The binder covers a mixed surface on its target, a bacterial DUF1993 domain-containing protein. Aromatic side chains and a proline-rich loop form one part of it, two strands joined by a lysine-bearing turn form another, and a further loop sets charged residues beside nonpolar ones.

Target sequence: MSLSLYEIAVPNYLQTLTAVSGFLKKGAAFCEEQGTNPNDIVAARVIDDMLPFSFQIASIAHHSFGAVEGVQSGTFSPPKDPGTHDYASLQKLVDDAKAGLEKVTPDALDAFQGKDVIFHLGKHQLPFTAENFLLSFSFPNFYFHASTAYDILRARGVKIGKADFIGPLRMKM

The starting design is a helical minibinder of 82 residues: GLSPEGRAMRALAAALAEDVGSEDFDPDADYTEEELSSALDDLVFAAVQQDIKTPEAREAAQDFIDEFPTSEKAIQVAFVLQ

The two are predicted to dock like this:
């Protein structure tokens, strides 16, 4: 028996979103302990030619709940509005994406198995199956941005480790 | 003339054209902003299909994104190239 579209996407997104939500809270708590402003992290970068923490967090949300919405609508595009963020609103982006995914049911998503998702990149249209859109495009981006966000916090001294990124393992009981 | 964003798009397009080996983009030609936007779409698409090879293209992309962070085109570039 193969995994359904829901089973390949939603539990995996939720596991890492739960982890990101948690380590964002640890970041804020660290700033409070140090007497520093967590909003100083919003513009932080791994290196000058990579995008700031705010972009990393927004991309996590866009490539998780946003990607599931894209499967359901049949289209996906880069974000239209980057928004202005402080640390609290970045926490909210992640928590809202998690809450949105928690409302997705297997039946609602599995109806799109084998359907097309068209990624719009300017005038170009890149066609995917729903499965390959998630596995080949969205998940690699999601984990890239989640890891980058983790690394920005770790480099700034936040006391987080591999377990804070992996989140709750879904072991066979 | 081109707007400041149009000039930045031209600079990025020139760097990407060199990296992907495009013969279709002439960095010295007179383009409208619509023509630059369309040419940039082609060059970004080609760059997605190939690795960006030079520091110049990477730097031009970063400069464009940093200078015009609310531009729809800059957001597109950031999303797929960064």
């Amino acid at each position: 028996m193969s995994l359904s579209l829901y089973e390949i996407a939603v539990p995996n997104y939720l596991q890492t979103l739960t982890a990101v939500s948690g380590f964002l809270k640890k970041g804020a708590a660290f700033c409070e302990e140090q007497g520093t402003n967590p909003n100083d992290i919003v513009a932080a970068r791994v290196i000058d030619d990579m995008l700031p923490f705010s972009f990393q967090i927004a991309s996590i949300a866009h490539h998780s709940f946003g990607a599931v919405e894209g499967v359901q609508s049949g289209t996906f595009s880069p974000p239209k509005d980057p928004g202005t963020h402080d640390y609290a609103s970045l926490q909210k982006l992640v928590d809202d994406a998690k809450a949105g995914l928690e409302k997705v049911t297997p039946d609602a998503l599995d109806a799109f198995q084998g359907k097309d998702v068209i990624f719009h990149l300017g005038k170009h249209q890149l066609p995917f199956t729903a499965e390959n859109f998630l596995l080949s495009f969205s998940f690699p981006n999601f984990y890239f941005h989640a890891s980058t966000a983790y690394d920005i916090l770790r480099a700034r001294g936040v006391k987080i480790g591999k377990a804070d990124f992996i989140g709750p393992l879904r072991m066979k009981m | 003339g081109l707007s400041p964003e149009g000039r930045a798009m031209r600079a990025l397009a020139a760097a990407l054209a060199e990296d992907v080996g495009s013969e279709d983009f002439d960095p010295d030609a007179d383009y409208t902003e619509e023509e630059l936007s369309s040419a940039l779409d082609d060059l970004v698409f080609a760059a997605v299909q190939q690795d960006i090879k030079t520091p110049e293209a990477r730097e031009a992309a970063q400069d464009f994104i940093d200078e015009f962070p609310t531009s729809e085109k800059a957001i597109q570039v950031a999303f797929v190239l960064q």

All structures and binding outcomes here are predicted by computation, and none comes from an experiment. Each trial makes one replacement in the best design so far and is compared with that design.

Trial 1 changes the binder's serine 38 to aspartate, and the modelled interaction stays about the same. In helix 2, Ser38 hydrogen bonds to the target's Lys123, whereas Asp38 rests against that lysine and forms a salt bridge. The charge pair may gain little once the cost of displacing water is paid. Serine stays.

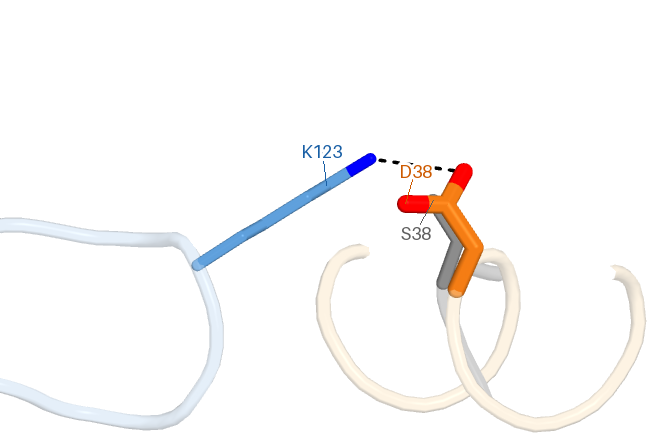
Serine 38 to aspartate beside the target's Lys123, with the old side chain gray, the new one orange and the target blue. Only one of the repeated predictions is pictured each time, with dashes for its possible hydrogen bonds; some don't hold up in repeat predictions, and the text doesn't count them.

In trial 2, alanine 78 to lysine makes no appreciable difference to the modelled interaction. Ala78, in helix 4, touches the target's Phe55, and the longer lysine also reaches its Leu51. Elsewhere, the binder's Gln62 gains a hydrogen bond to the target's Arg45, while the binder's Ile75 changes partners on the proline-rich loop and its Gln76 leaves that loop. Gains and losses may cancel, and alanine is kept.

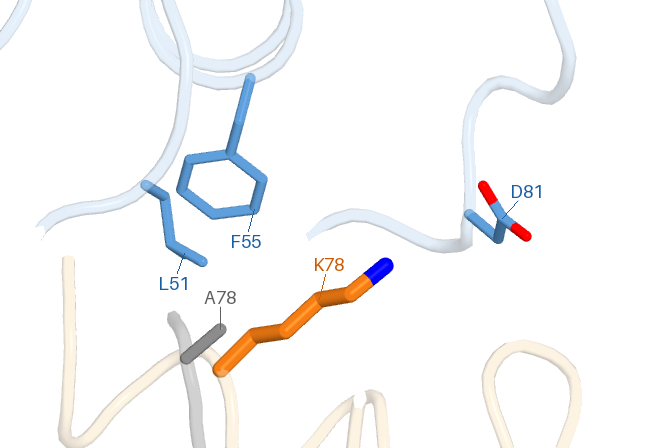
Alanine 78 to lysine, with the target's Leu51, Phe55 and Asp81.

Trial 3 takes phenylalanine 45 to leucine, and the modelled interaction gets stronger. Both side chains extend from helix 2 to His124 and Leu126 on a target strand, so the partners alone do not explain the gain. Leucine is smaller and more flexible while still hydrophobic, and may settle there more comfortably than a flat ring. Leu45 is carried forward.

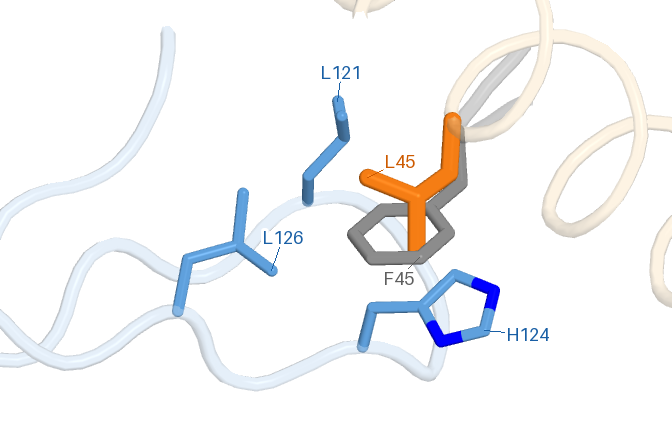
Phenylalanine 45 to leucine, with the target's Leu121, His124 and Leu126.

With leucine 45 to threonine in trial 4, the modelled interaction becomes far weaker. Leucine lies against the target's His124 and Leu126, but the threonine variant cannot be placed reliably, leaving its contacts unknown. A short, polar side chain probably covers this patch poorly. Leucine remains.

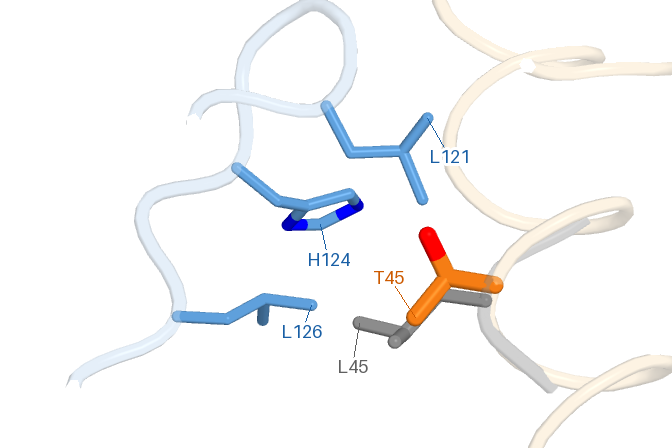
Leucine 45 to threonine, overlaid on the earlier design's pose, with the target's Leu121, His124 and Leu126.

Trial 5, phenylalanine 79 to tryptophan, weakens the modelled interaction. From helix 4, Phe79 nestles among the target's His62, His63, Phe76, Pro78, Pro79, Phe119 and Phe137. Tryptophan loses the histidines and Phe76, and the binder's neighboring Ala78 and Val80 part from the target's Phe55 and Phe119, respectively. The larger ring system seems unable to seat as fully, disturbing the packing around it. Phenylalanine is retained.

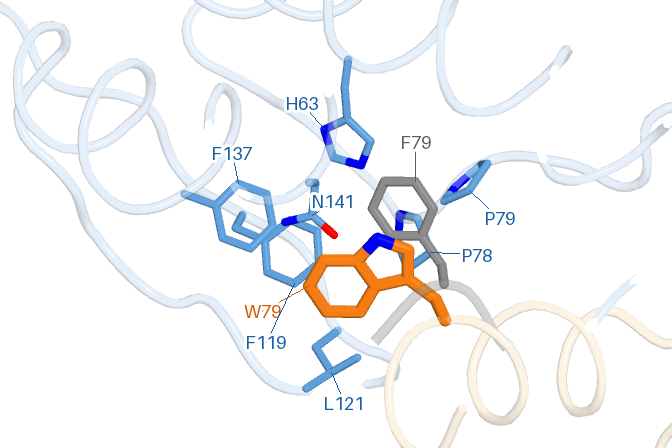
Phenylalanine 79 to tryptophan, among target residues including His63, Pro78, Pro79, Phe119 and Phe137.

In trial 6, aspartate 41 to histidine makes the modelled interaction much weaker. Asp41, in helix 2, fits against the target's turn at Gly122 and Lys123. It hydrogen bonds to that lysine's backbone, while its own backbone bonds to the target's His124. The histidine variant yields no dependable bound arrangement, perhaps because a ring cannot stand in for a compact carboxylate so near the main chain. Aspartate stays.

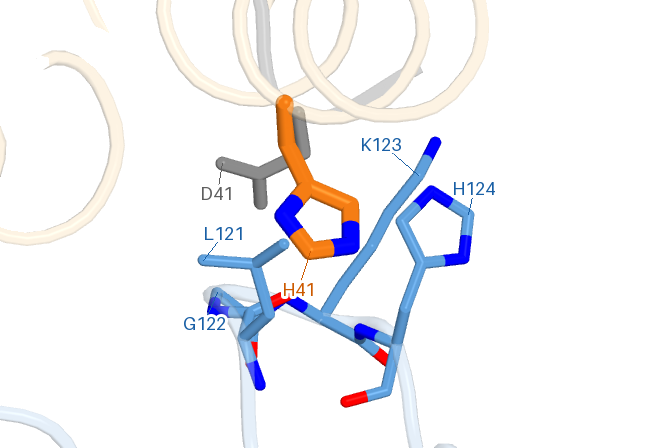
Aspartate 41 to histidine, overlaid on the earlier design's pose, with the target's Leu121 through His124.

Trial 7 changes glutamate 59 to arginine and strengthens the modelled interaction. Glu59, in helix 3, has no lasting contact with the target, and arginine only grazes the target's Asp49. So faint a touch explains little, but exchanging negative charge for positive near the target's Asp48 and Asp49 plausibly turns repulsion into attraction. Arg59 joins Leu45 in the best design so far.

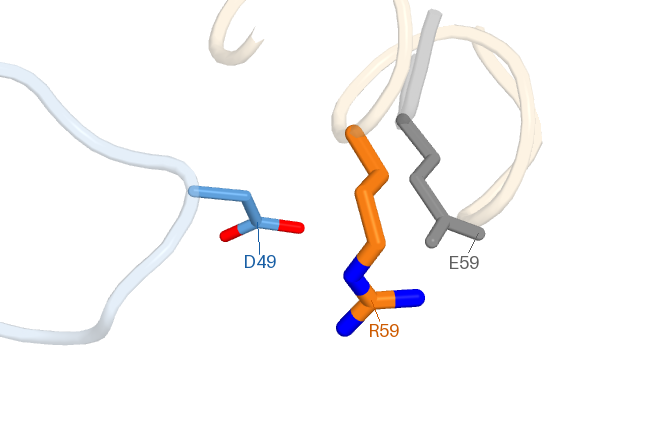
Glutamate 59 to arginine, with the target's Asp49.

Leucine 45 to histidine, in trial 8, leaves the modelled interaction far weaker. Leucine covers the target's His124 and Leu126, whereas the histidine variant's placement is too uncertain to assign contacts. Histidine has ample bulk, which suggests that size cannot make up for polarity here. The replacement is dropped.

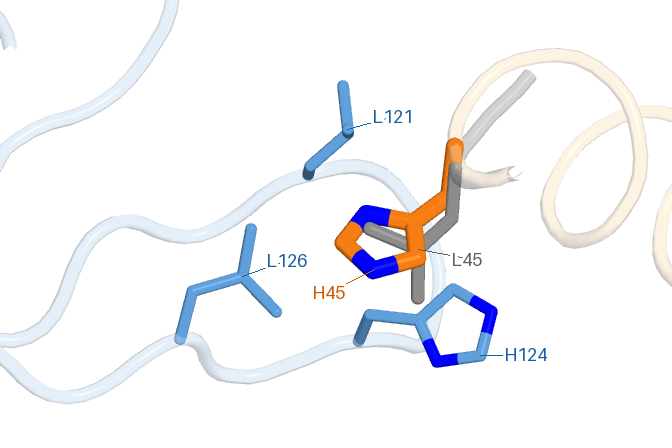
Leucine 45 to histidine, overlaid on the earlier design's pose, with the target's Leu121, His124 and Leu126.

Trial 9 takes leucine 45 to isoleucine, and the modelled interaction gets weaker. Both isomers touch the target's His124 and Leu126. Elsewhere, the binder's Gln76 gains the target's Leu121, but the binder's Arg58 and Gln82 lose their bonds to the target's Asp49, and the binder's Gln62 leaves the target's Leu51. Branching closer to the backbone may shift how the whole binder sits. Leucine is kept.

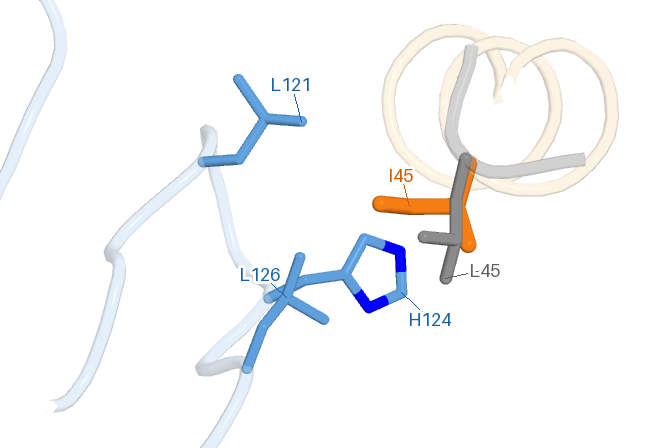
Leucine 45 to isoleucine, with the target's Leu121, His124 and Leu126.

In trial 10, glutamine 62 to isoleucine gives a stronger modelled interaction. This helix 3 position keeps its contacts with the target's Asp49 and Leu51 and adds Met50. The binder's Gln82 now touches the target's Phe55, although it and the binder's Arg58 lose their polar bonds to the target's Asp49. Better nonpolar packing along the loop appears to outweigh those losses. Ile62 is carried forward.

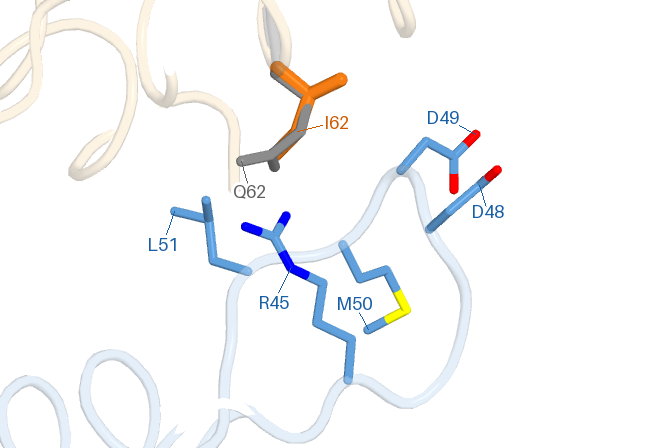
Glutamine 62 to isoleucine, with the target's Arg45, Asp48, Asp49, Met50 and Leu51.

Trial 11, alanine 74 to glycine, leaves the modelled interaction essentially unchanged. Neither residue makes a persistent target contact from this spot in helix 4, so removing the methyl group probably costs the interface little. Alanine remains.

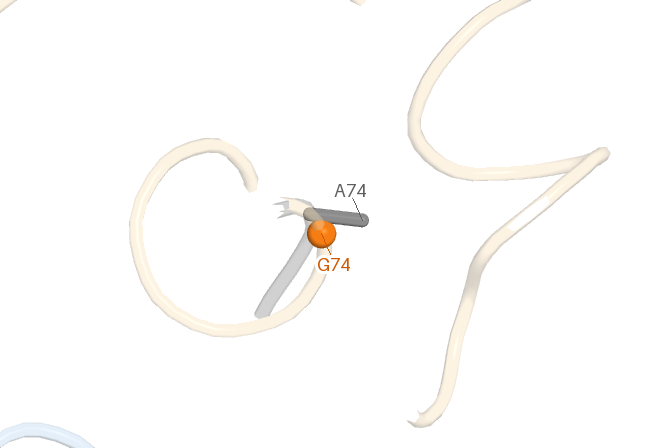
Alanine 74 to glycine, with no target residue near enough to draw.

When trial 12 changes aspartate 51 to glycine, the modelled interaction gets stronger. Neither residue in this binder loop steadily touches the target, although the binder's Gln76 gains contact with the target's Leu121. The contacts give no clear cause, and both a more flexible loop and the loss of a negative charge are possibilities. Gly51 enters the best design so far.

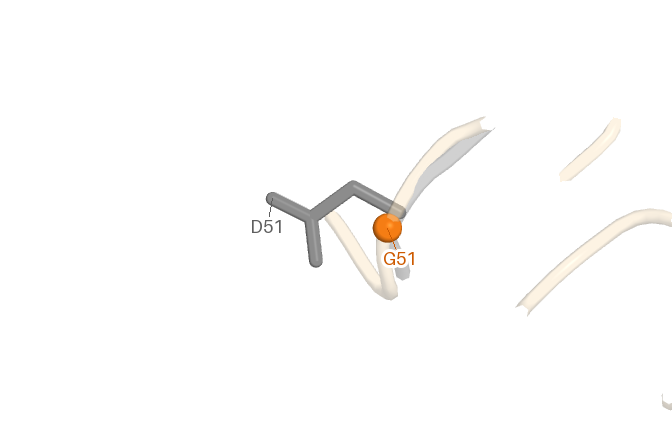
Aspartate 51 to glycine, with no target residue within drawing range.

In trial 13, isoleucine 65 to valine holds the modelled interaction about level. Both reach the target's Leu51 from helix 3, though the binder's Gln82 slips away from the target's Phe55. The position seems to tolerate a slightly shorter hydrophobic side chain, but isoleucine stays.

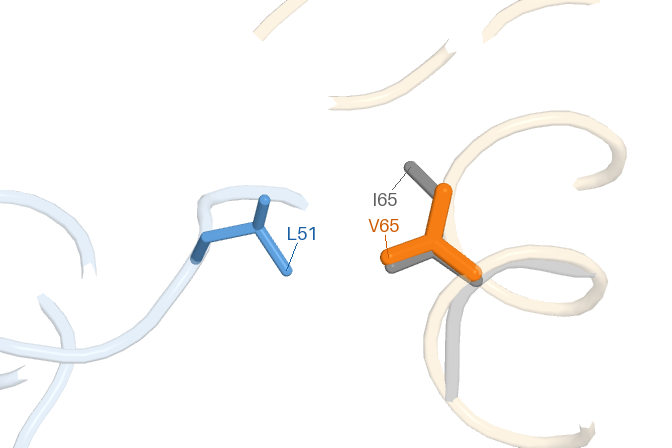
Isoleucine 65 to valine, with the target's Leu51.

Trial 14 changes aspartate 41 to tyrosine, and the modelled interaction weakens sharply. Tyrosine leans on the target's Leu121 and Gly122 but lacks aspartate's hydrogen bonds to Lys123 and His124. The target's Lys123 also loses its bond to the backbone of the binder's Ser38 and its salt bridge with the binder's Asp42. New contacts, including a salt bridge from the binder's Arg58 to the target's Asp49, do not compensate. As with histidine, a ring probably disrupts the close polar network, and aspartate is retained.

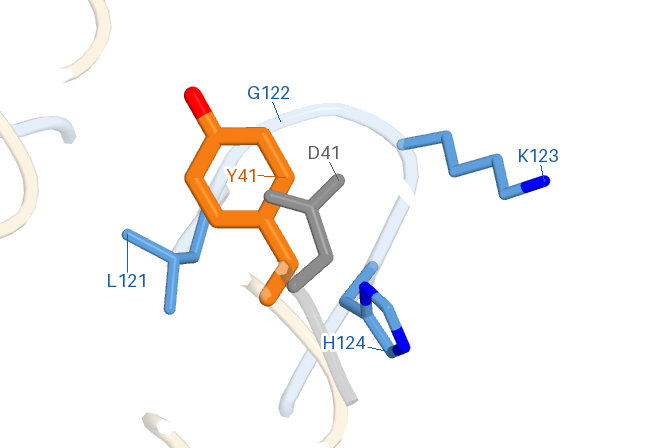
Aspartate 41 to tyrosine, with the target's Leu121, Gly122, Lys123 and His124.

Serine 38 to tyrosine, in trial 15, has little effect on the modelled interaction. The backbone at this position still hydrogen bonds to the target's Lys123, while ring packing against that lysine replaces serine's side-chain bond. Together with the aspartate variant, this suggests that several ways of meeting the lysine serve about equally. Serine is kept.

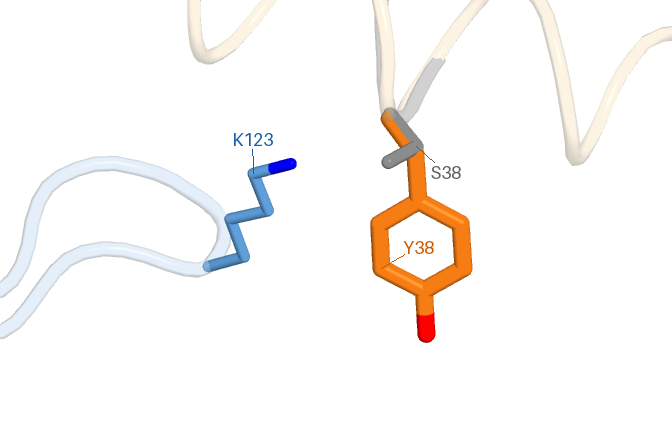
Serine 38 to tyrosine, with the target's Lys123.

The best design overall combines phenylalanine 45 to leucine, aspartate 51 to glycine, glutamate 59 to arginine and glutamine 62 to isoleucine. Its modelled interaction is far stronger than the starting design's, and its interface is predicted with confidence. In this complex, the binder's Arg59 forms a salt bridge with the target's Asp48.

Final sequence: GLSPEGRAMRALAAALAEDVGSEDFDPDADYTEEELSSALDDLVLAAVQQGIKTPEARRAAIDFIDEFPTSEKAIQVAFVLQ

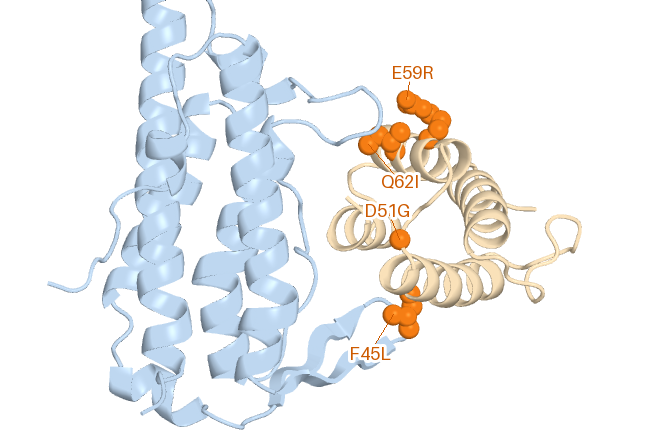
The whole final complex, with the target pale blue, the binder pale orange and the side chains that differ from the start as orange spheres.

Against this target, the predictions favor closely fitted side chains at binder positions 41, 45 and 79. Position 41 does best with a compact aspartate that bonds to the backbone of the target's Lys123, while the binder's Asp42 pairs with that lysine's charge. Position 45 prefers leucine against the target's His124 and Leu126, with phenylalanine and isoleucine both less suitable. Position 79 favors phenylalanine among the target's aromatic residues and prolines.

Along the target's loop from Arg45 to Leu51, the predictions favor arginine at binder position 59 near the aspartates and hydrophobic isoleucine at 62. Either isoleucine or valine serves at 65, and the binder's Asp66, never varied, pairs with the target's Arg45. Glycine is preferred at binder position 51 for reasons that remain unclear, while positions 38, 74 and 78 tolerate the replacements tried. The computed outcomes argue against rings at binder position 41, polar or beta-branched side chains at 45, and the extra bulk of tryptophan at 79.